The target is the cyclic AMP receptor-like protein from Eubacteriales.

Target sequence: MEDRIKEVLVRTPFWEHLTKEQQERVCRDSRVVQYPVGSLIYSPTRECLGTVFILKGVIRAYLLSDEGKEVTIYRIREGDTCVLTASCALSAITFDVEIEAEADCEVLLIPAPVFSALAADNIYVENFAYKIATERFSSVVEALQQIMFLSLTQRIAAFLIDESAQRKDDSIRMTHEEIAKAIGSAREAVSRTLKQMVKKGDISLFRGGIRIENKSSLYEMLP

Starting minibinder sequence: SPIREIFRGLYRAIRYAFNGDEDSALREAEDLYEFARRYRNESDGLRWLFNTVSRLLSILERHQQ

This is the structural model for those sequences.
Amino acid sequence: MEDRIKEVLVRTPFWEHLTKEQQERVCRDSRVVQYPVGSLIYSPTRECLGTVFILKGVIRAYLLSDEGKEVTIYRIREGDTCVLTASCALSAITFDVEIEAEADCEVLLIPAPVFSALAADNIYVENFAYKIATERFSSVVEALQQIMFLSLTQRIAAFLIDESAQRKDDSIRMTHEEIAKAIGSAREAVSRTLKQMVKKGDISLFRGGIRIENKSSLYEMLP
Amino acid sequence: SPIREIFRGLYRAIRYAFNGDEDSALREAEDLYEFARRYRNESDGLRWLFNTVSRLLSILERHQQ
């Protein structure tokens, strides 16, 4: 357990700048936490958990509208260093995005009091937190730009291309409701648009998912 | 702290835009731009935040046109 935690933490850009006491503290007080698929890991109405690194699984950060529509901002997977602390660690009350497990997840958690204490005493920890926070908001701005300037068909095409690249698979196992949540649209509108794309020959539907049939056509839709 | 104020302002502007309240989003982004500009040279973090605010404002202005 401690060796596994240390193996993750030594890869952080601030590890070599921690004192030996700080290194021992963060290793001692960090925990491995499990989140089953569909679990809500964080919500703006809840207290800050702390800094989270993905050991296994996929987490999804999204915005939730007043009417309950979701728009995915980013996904963080195993092998990507992700810190979910930007707003949490820098604010007493978070106004951040919602965070959920999209698969069974295992995370390394540095509790908020521990991370905040490190950041207060170590400029490299503080700089790490600000850098991540800035990257997260840049991702939110990019997502907003897509919503404001792309049609639903274009947003679906962009989503399918990105999912295919991330999975290295042209078969995307998601329901129409899951896709609608990912792009901030109604399920019925997504279903109708997907049917139109099937008729055009760009995709096909199968039980449990969507297969890309003409990737170049999808790319041609995008500006 | 100016960093916290900028993050809170970004969140509000983005929430307004996401909910379709373009006028409030633009107003928030404009106010936030002026605030963030004053602090942009105080740290690398504040400069990065100013750049993010600048991009948000540009997107909102283009959409209004």

Every complex here is a computed model, and every binding outcome is predicted rather than measured.

## Mutant 1: position 45

Q: I only have budget for variants that improve binding. Does changing the binder's glycine 45 to isoleucine qualify?

A: It qualifies; predicted binding goes up. Gly45, in the binder's third helix, has no steady partner, whereas Ile45 rests against target Tyr130. Binder Leu56 also gains contact with target Val141. A branched hydrocarbon probably covers aromatic surface that glycine cannot reach. This becomes the best design so far.

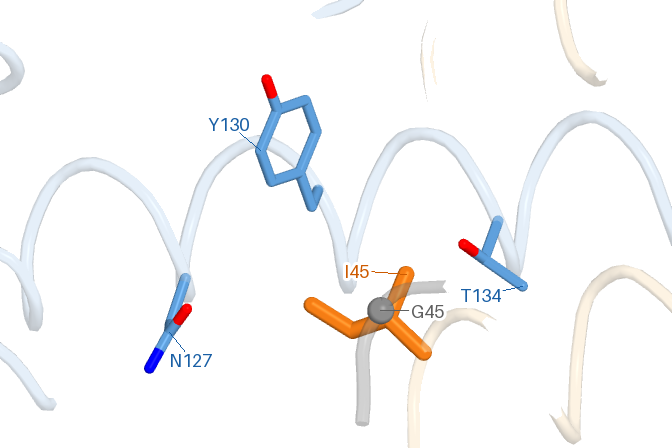
Glycine 45 (old, gray) to isoleucine (new, orange), with target Asn127, Tyr130 and Thr134 in blue. Only one of the repeated predictions is pictured each time, with dashes for its possible hydrogen bonds; the discussion ignores those that don't recur across predictions.

## Mutant 2: position 55

Q: Does arginine 55 to tyrosine sacrifice binding strength?

A: No, predicted strength is about the same. Binder Arg55 touches target Val141 and Glu142 and hydrogen-bonds to Gln145. Tyrosine retains only Val141, suggesting that the polar contacts add little. The replacement is not kept.

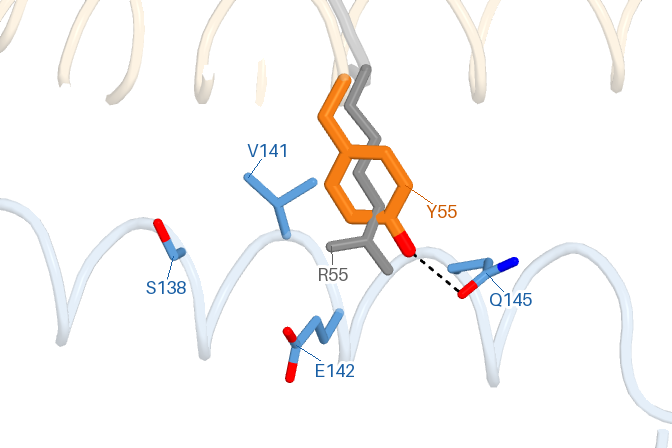
Arginine 55 to tyrosine, with target Ser138, Val141, Glu142 and Gln145.

## Mutant 3: position 59

Q: Is binding preserved, improved, or reduced following isoleucine 59 to methionine?

A: Reduced, in the prediction. Methionine keeps isoleucine's contacts with target Gln145 and Phe149 and adds Leu144, but binder Arg55 and Leu56 both lose target Val141. The longer chain may disturb the neighboring packing, so Ile59 stays.

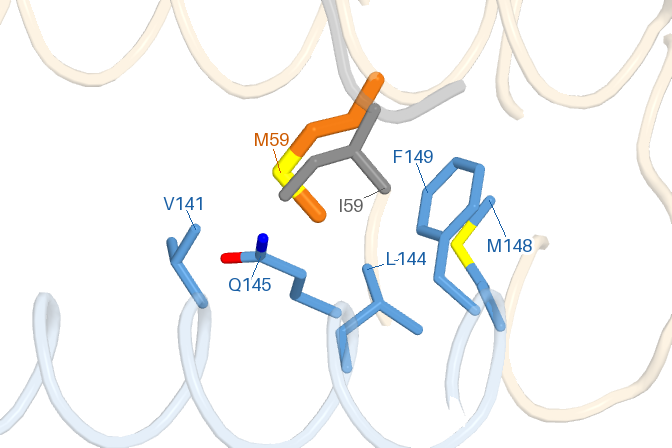
Isoleucine 59 to methionine, with target Leu144, Gln145 and Phe149.

## Mutant 4: position 10

Q: Can I order leucine 10 to valine without worrying about losing binding?

A: No, binding is expected to drop. Either residue reaches target Phe137 from the binder's first helix, but with valine, binder Ile14 loses that ring and Phe7 loses target Tyr130. Valine is shorter and less suited to a helix, which may loosen this face. Leu10 stays.

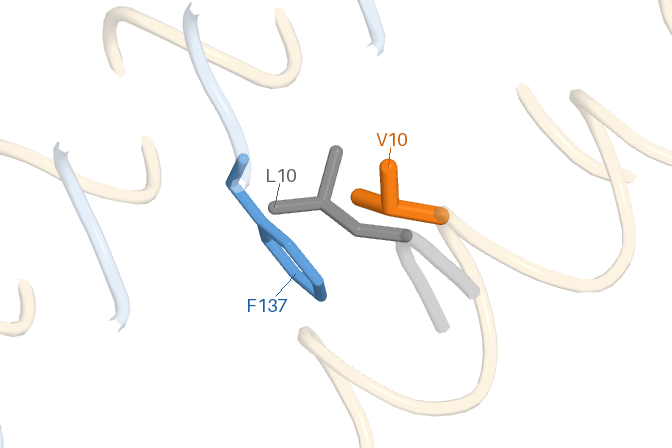
Leucine 10 to valine, beside target Phe137.

## Mutant 5: positions 7 and 59

Q: What is the expected affinity change for phenylalanine 7 to glutamine together with isoleucine 59 to glutamine?

A: A predicted decrease. Binder Phe7 lies against target Ile93, Tyr130, Ala133, Thr134 and Phe137, and binder Ile59 against target Gln145 and Phe149. The mutant cannot be placed reliably, so its contacts are unknown. Polar amides may suit these largely nonpolar patches poorly, but neither replacement can be blamed alone. Both are dropped.

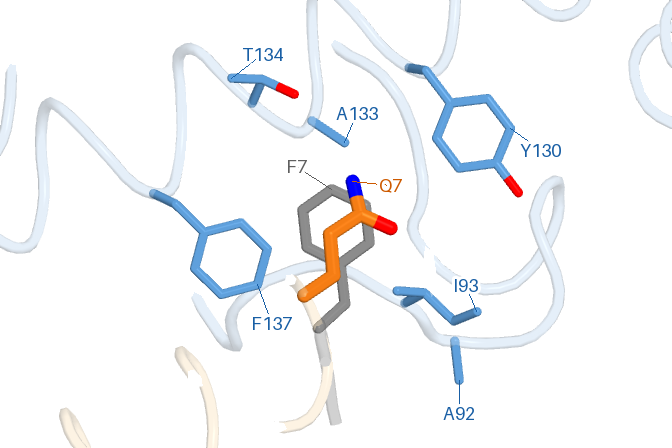
Phenylalanine 7 to glutamine, with target Ile93, Tyr130, Ala133 and Phe137.

## Mutant 6: positions 19 and 56

Q: How would asparagine 19 to valine plus leucine 56 to phenylalanine change the interaction?

A: The pair is predicted to weaken it. Binder Asn19 hydrogen-bonds to the backbone and side chain of target Asp66, while valine finds no lasting partner. Binder Phe56 keeps leucine's contact with target Val141 and adds Leu144. Lost hydrogen bonds or added bulk could be responsible, and neither replacement is kept.

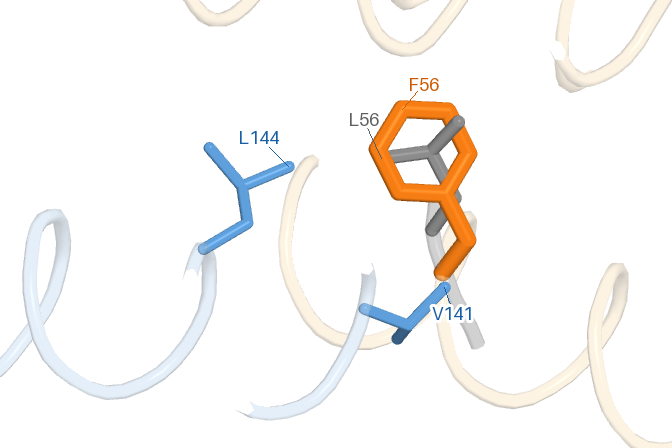
Leucine 56 to phenylalanine, with target Val141 and Leu144.

## Mutant 7: position 56

Q: My budget covers only improvements in binding. Does leucine 56 to glycine qualify?

A: It doesn't; predicted binding falls sharply. Binder Leu56 sits against target Val141, and with glycine the model finds no trustworthy arrangement. Removing the side chain probably costs both nonpolar packing and helix stability. Leu56 stays.

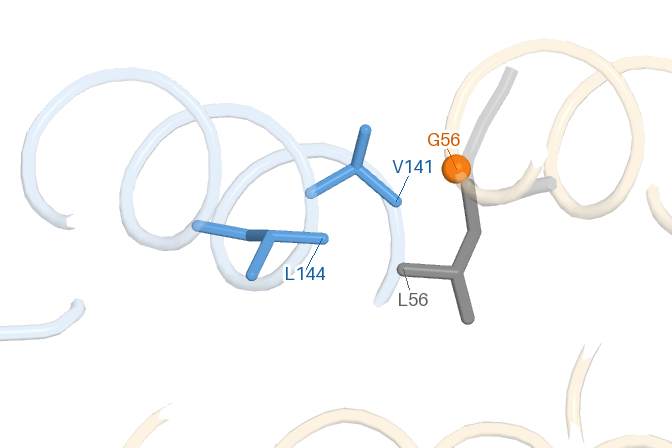
Leucine 56 to glycine, with target Val141 and Leu144.

## Mutant 8: position 7

Q: Does phenylalanine 7 to serine sacrifice binding strength?

A: No, modeled strength is roughly preserved. Serine retains target Phe137 but gives up the ring's contacts with Ile93, Tyr130, Ala133 and Thr134. The contacts do not explain why this costs so little. The best design so far keeps Phe7.

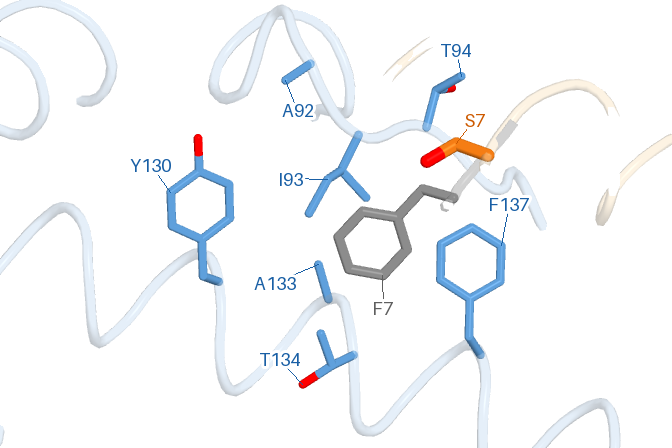
Phenylalanine 7 to serine, with target Ile93, Tyr130, Ala133 and Phe137.

## Mutant 9: position 45

Q: Is binding preserved, improved, or reduced following isoleucine 45 to tyrosine?

A: Reduced, according to the model. Tyrosine trades isoleucine's contact with target Tyr130 for Asn127 and Lys131, and binder Leu56 loses target Val141. Both contacts that arrived with Ile45 disappear, perhaps because the ring is too large for the same spot. Ile45 stays.

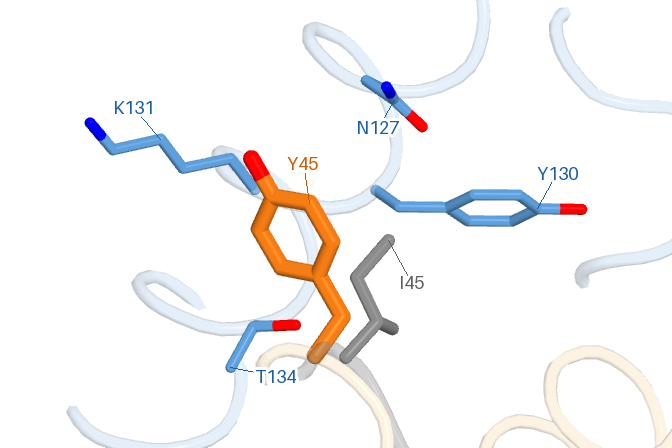
Isoleucine 45 to tyrosine, with target Asn127, Tyr130 and Lys131.

## Mutant 10: position 55

Q: Can I order arginine 55 to valine without worrying about losing binding?

A: Yes, binding is predicted to hold about steady. Valine keeps target Val141 and gives up Glu142 and Gln145, while binder Trp48 gains a hydrogen bond to target Ser138. As with tyrosine, some nonpolar surface against Val141 seems sufficient. With no clear gain, Arg55 remains.

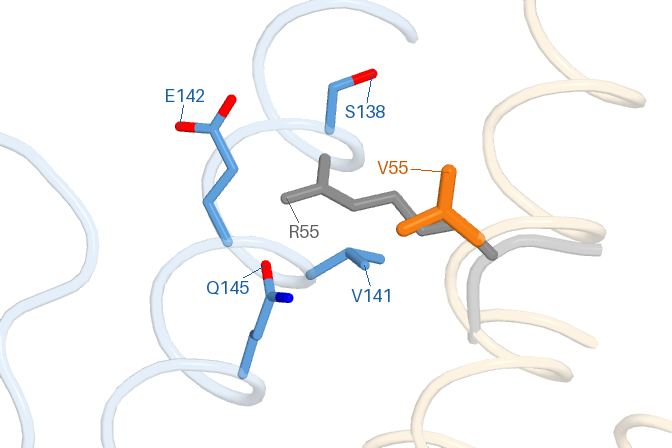
Arginine 55 to valine, with target Ser138, Val141, Glu142 and Gln145.

## Mutant 11: position 14

Q: What is the expected affinity change for isoleucine 14 to leucine?

A: A large predicted increase. Binder Ile14 touches target Phe137 and Val140; leucine keeps both and adds Phe95 and Val141. Binder Phe18 also trades target Val71 for Val140. Leucine is the same size but branches farther from the backbone, which probably fits this hydrophobic patch better. This becomes the best design so far.

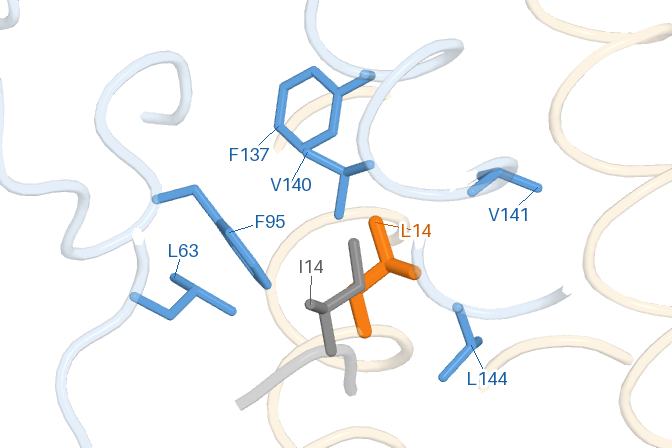
Isoleucine 14 to leucine, with target Phe95, Phe137, Val140 and Val141.

## Mutant 12: position 7

Q: How would phenylalanine 7 to valine change the interaction?

A: It would greatly weaken it, by prediction. Binder Phe7 now meets target Tyr130, Ala133 and Phe137, while the valine mutant has no dependable placement. Lost bulk alone is a poor explanation, since serine is tolerated in the Ile14 design. Valine's branching near the backbone, or the presence of Leu14, may matter. Phe7 stays.

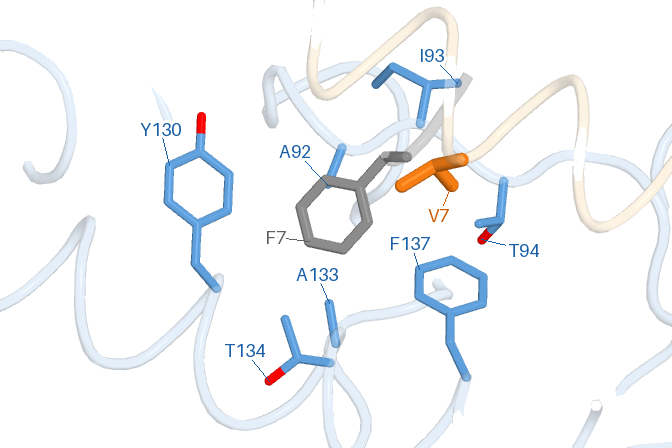
Phenylalanine 7 to valine, with target Tyr130, Ala133 and Phe137.

## Mutant 13: position 14

Q: I can only pay for variants that improve binding. Does leucine 14 to phenylalanine qualify?

A: It doesn't; computed binding drops steeply. The ring keeps target Val140 but exchanges Phe95, Phe137 and Val141 for Leu63 and Leu144. Binder Phe7 and Tyr11 also lose target Phe137, and a new salt bridge from binder Arg15 to target Asp66 does not compensate. The ring seems too bulky for leucine's place, so Leu14 stays.

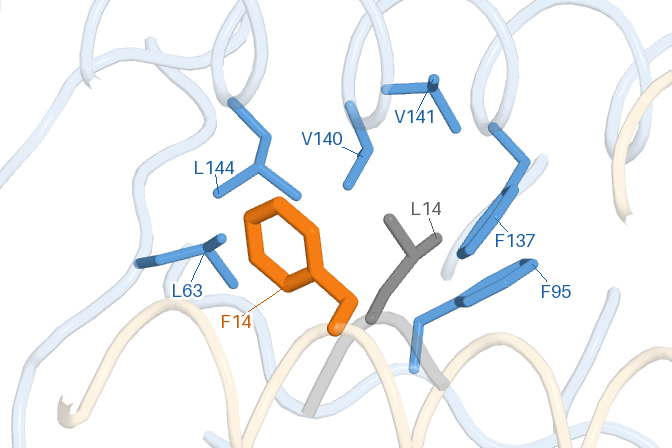
Leucine 14 to phenylalanine, with target Leu63, Phe95, Phe137, Val140 and Leu144.

## Mutant 14: position 18

Q: Does phenylalanine 18 to methionine sacrifice binding strength?

A: Yes, predicted strength is lost. Binder Phe18 nestles among target Leu63, Ile73, Val140 and Leu144. Methionine keeps Leu63 but otherwise meets Ser65, Lys69, Glu70 and Val71, and the binder shifts position. The rigid ring may hold the binder between the target's strands and helix better than a flexible chain. Phe18 stays.

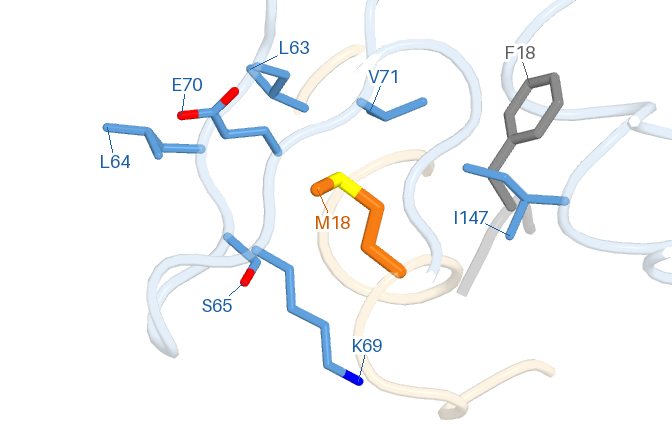
Phenylalanine 18 to methionine, with the old binder overlaid on the new pose, beside target Leu63, Ser65, Lys69, Glu70 and Val71.

## Mutant 15: positions 45 and 56

Q: Is binding preserved, improved, or reduced following isoleucine 45 to methionine plus leucine 56 to phenylalanine?

A: Greatly reduced, in the model. Binder residue 45 keeps target Tyr130 and swaps Lys131 for Thr134, while binder residue 56 moves from target Val141 to Leu144. Binder Tyr11 also loses its hydrogen bond to target Asp96. Phe56 again appears in a losing pair, making its bulk a suspect, but its own effect is not isolated. Neither replacement is kept.

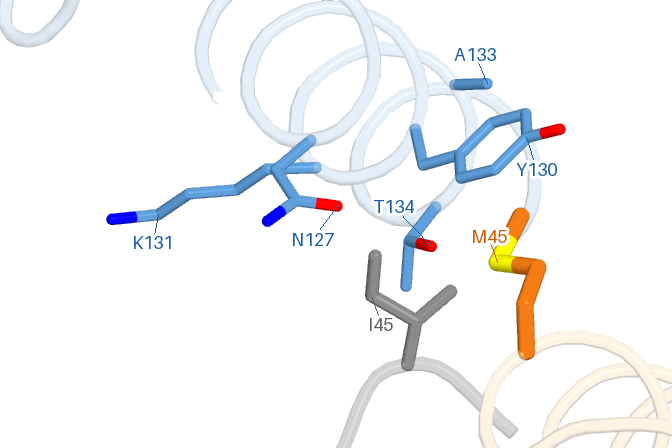
Isoleucine 45 to methionine, with target Tyr130, Lys131 and Thr134.

## Mutant 16: position 18

Q: Can I order phenylalanine 18 to tyrosine without worrying about losing binding?

A: No, predicted binding drops. Tyrosine keeps target Leu63, Val140 and Leu144, exchanges Ile73 for Ile147, and hydrogen-bonds to the backbone of Val140 and Leu144. Burying a hydroxyl among nonpolar side chains may cost more than those bonds repay. Phe18 stays.

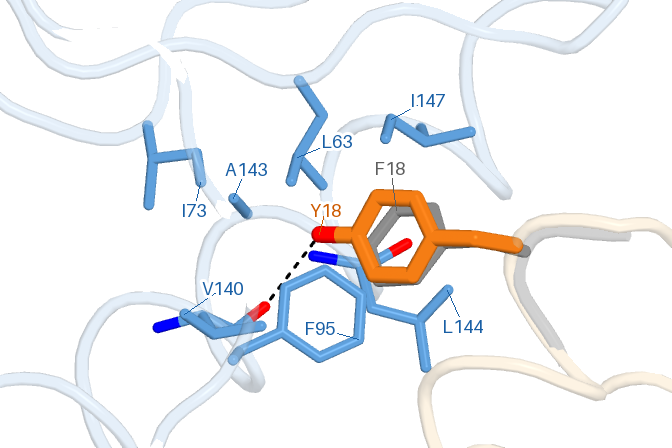
Phenylalanine 18 to tyrosine, with target Leu63, Ile73, Val140, Leu144 and Ile147.

## Mutant 17: positions 11 and 48

Q: What is the expected affinity change for tyrosine 11 to lysine together with tryptophan 48 to alanine?

A: A predicted increase. Binder Tyr11 touches target Phe95 and Phe137 and hydrogen-bonds to Asp96. Lysine keeps Phe137, forms a salt bridge with Asp96, and hydrogen-bonds to the target backbone at Ser91 and Thr94. Binder Arg15 now pairs with Asp96 too. Meanwhile, binder Trp48 lies against target Thr134 and Glu135, whereas alanine only grazes Thr134.

Positive charge plausibly suits this target loop's acidic side chain and backbone carbonyls, though neither replacement can take sole credit. Both enter the best design so far.

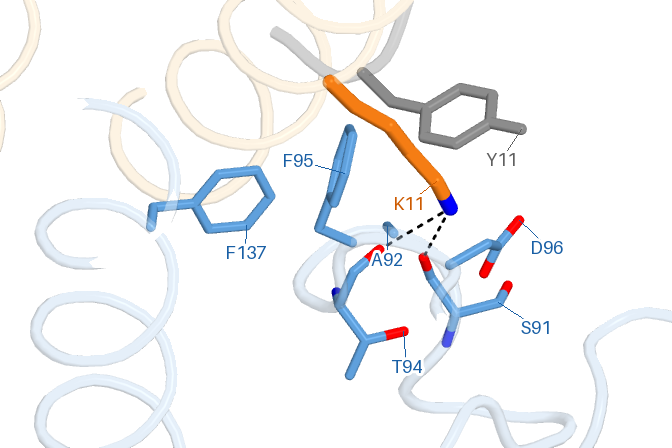
Tyrosine 11 to lysine, with target Ser91, Thr94, Asp96 and Phe137.

## Mutant 18: positions 1 and 52

Q: How would serine 1 to glycine plus threonine 52 to valine change the interaction?

A: The prediction shows little change. Binder Ser1, in a terminal loop, just brushes target Tyr130, and glycine has no steady contact. Binder Thr52 skims target Phe137, Ser138 and Val141, while valine sits more firmly against Phe137 and Ser138. The effects may be small or may cancel, and neither replacement is kept.

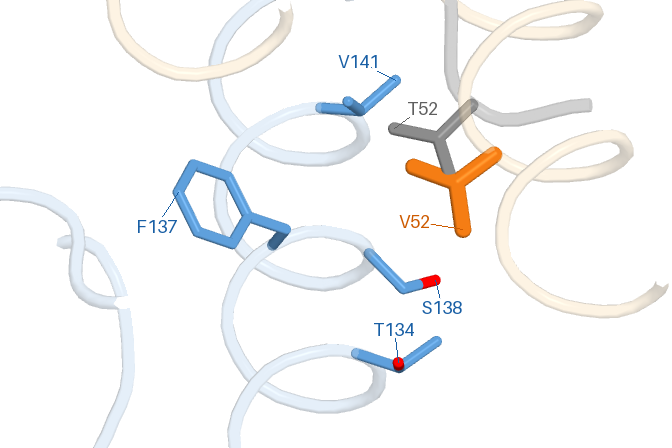
Threonine 52 to valine, with target Phe137, Ser138 and Val141.

## What the predictions favor

The best design overall combines glycine 45 to isoleucine, isoleucine 14 to leucine, tyrosine 11 to lysine and tryptophan 48 to alanine. It is predicted to bind far better than the start, with a confidently modeled interface.

Final sequence: SPIREIFRGLKRALRYAFNGDEDSALREAEDLYEFARRYRNESDILRALFNTVSRLLSILERHQQ

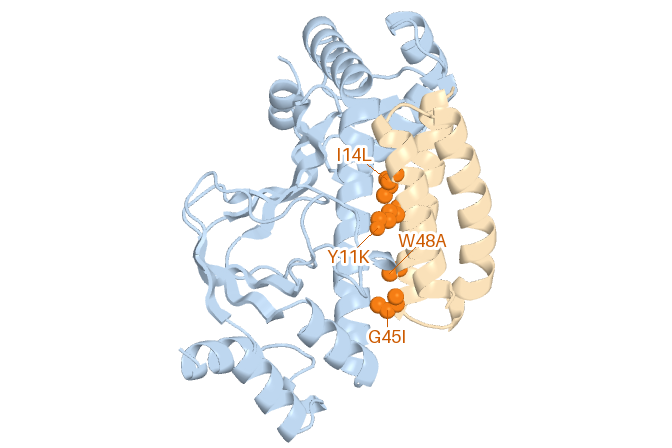
The final complex, with the target pale blue, the binder pale orange and side chains that differ from the start as orange spheres.

The predictions favor closely fitted nonpolar side chains along the target helix from Tyr130 to Phe149. On the binder's first helix, that means leucine at 10 against target Phe137, leucine at 14 among target Phe95, Phe137, Val140 and Val141, and phenylalanine at 18 beside target Leu63, Ile73 and Leu144. On the third helix, it means isoleucine at 45 against target Tyr130, leucine at 56 against Val141, and isoleucine at 59 against Gln145. Lysine at binder position 11, facing target Asp96, is favored in combination with alanine at 48.

Binder position 55 accepts arginine, tyrosine or valine. Position 7 is less clear: phenylalanine is the safest choice, although serine is tolerated in an earlier design.

The predictions argue against valine at binder positions 7 or 10, aromatic rings at 14 or 45, methionine at 18 or 59, tyrosine at 18, and glycine or possibly phenylalanine at 56. On this surface, side-chain shape appears to matter more than extra bulk or extra contacts.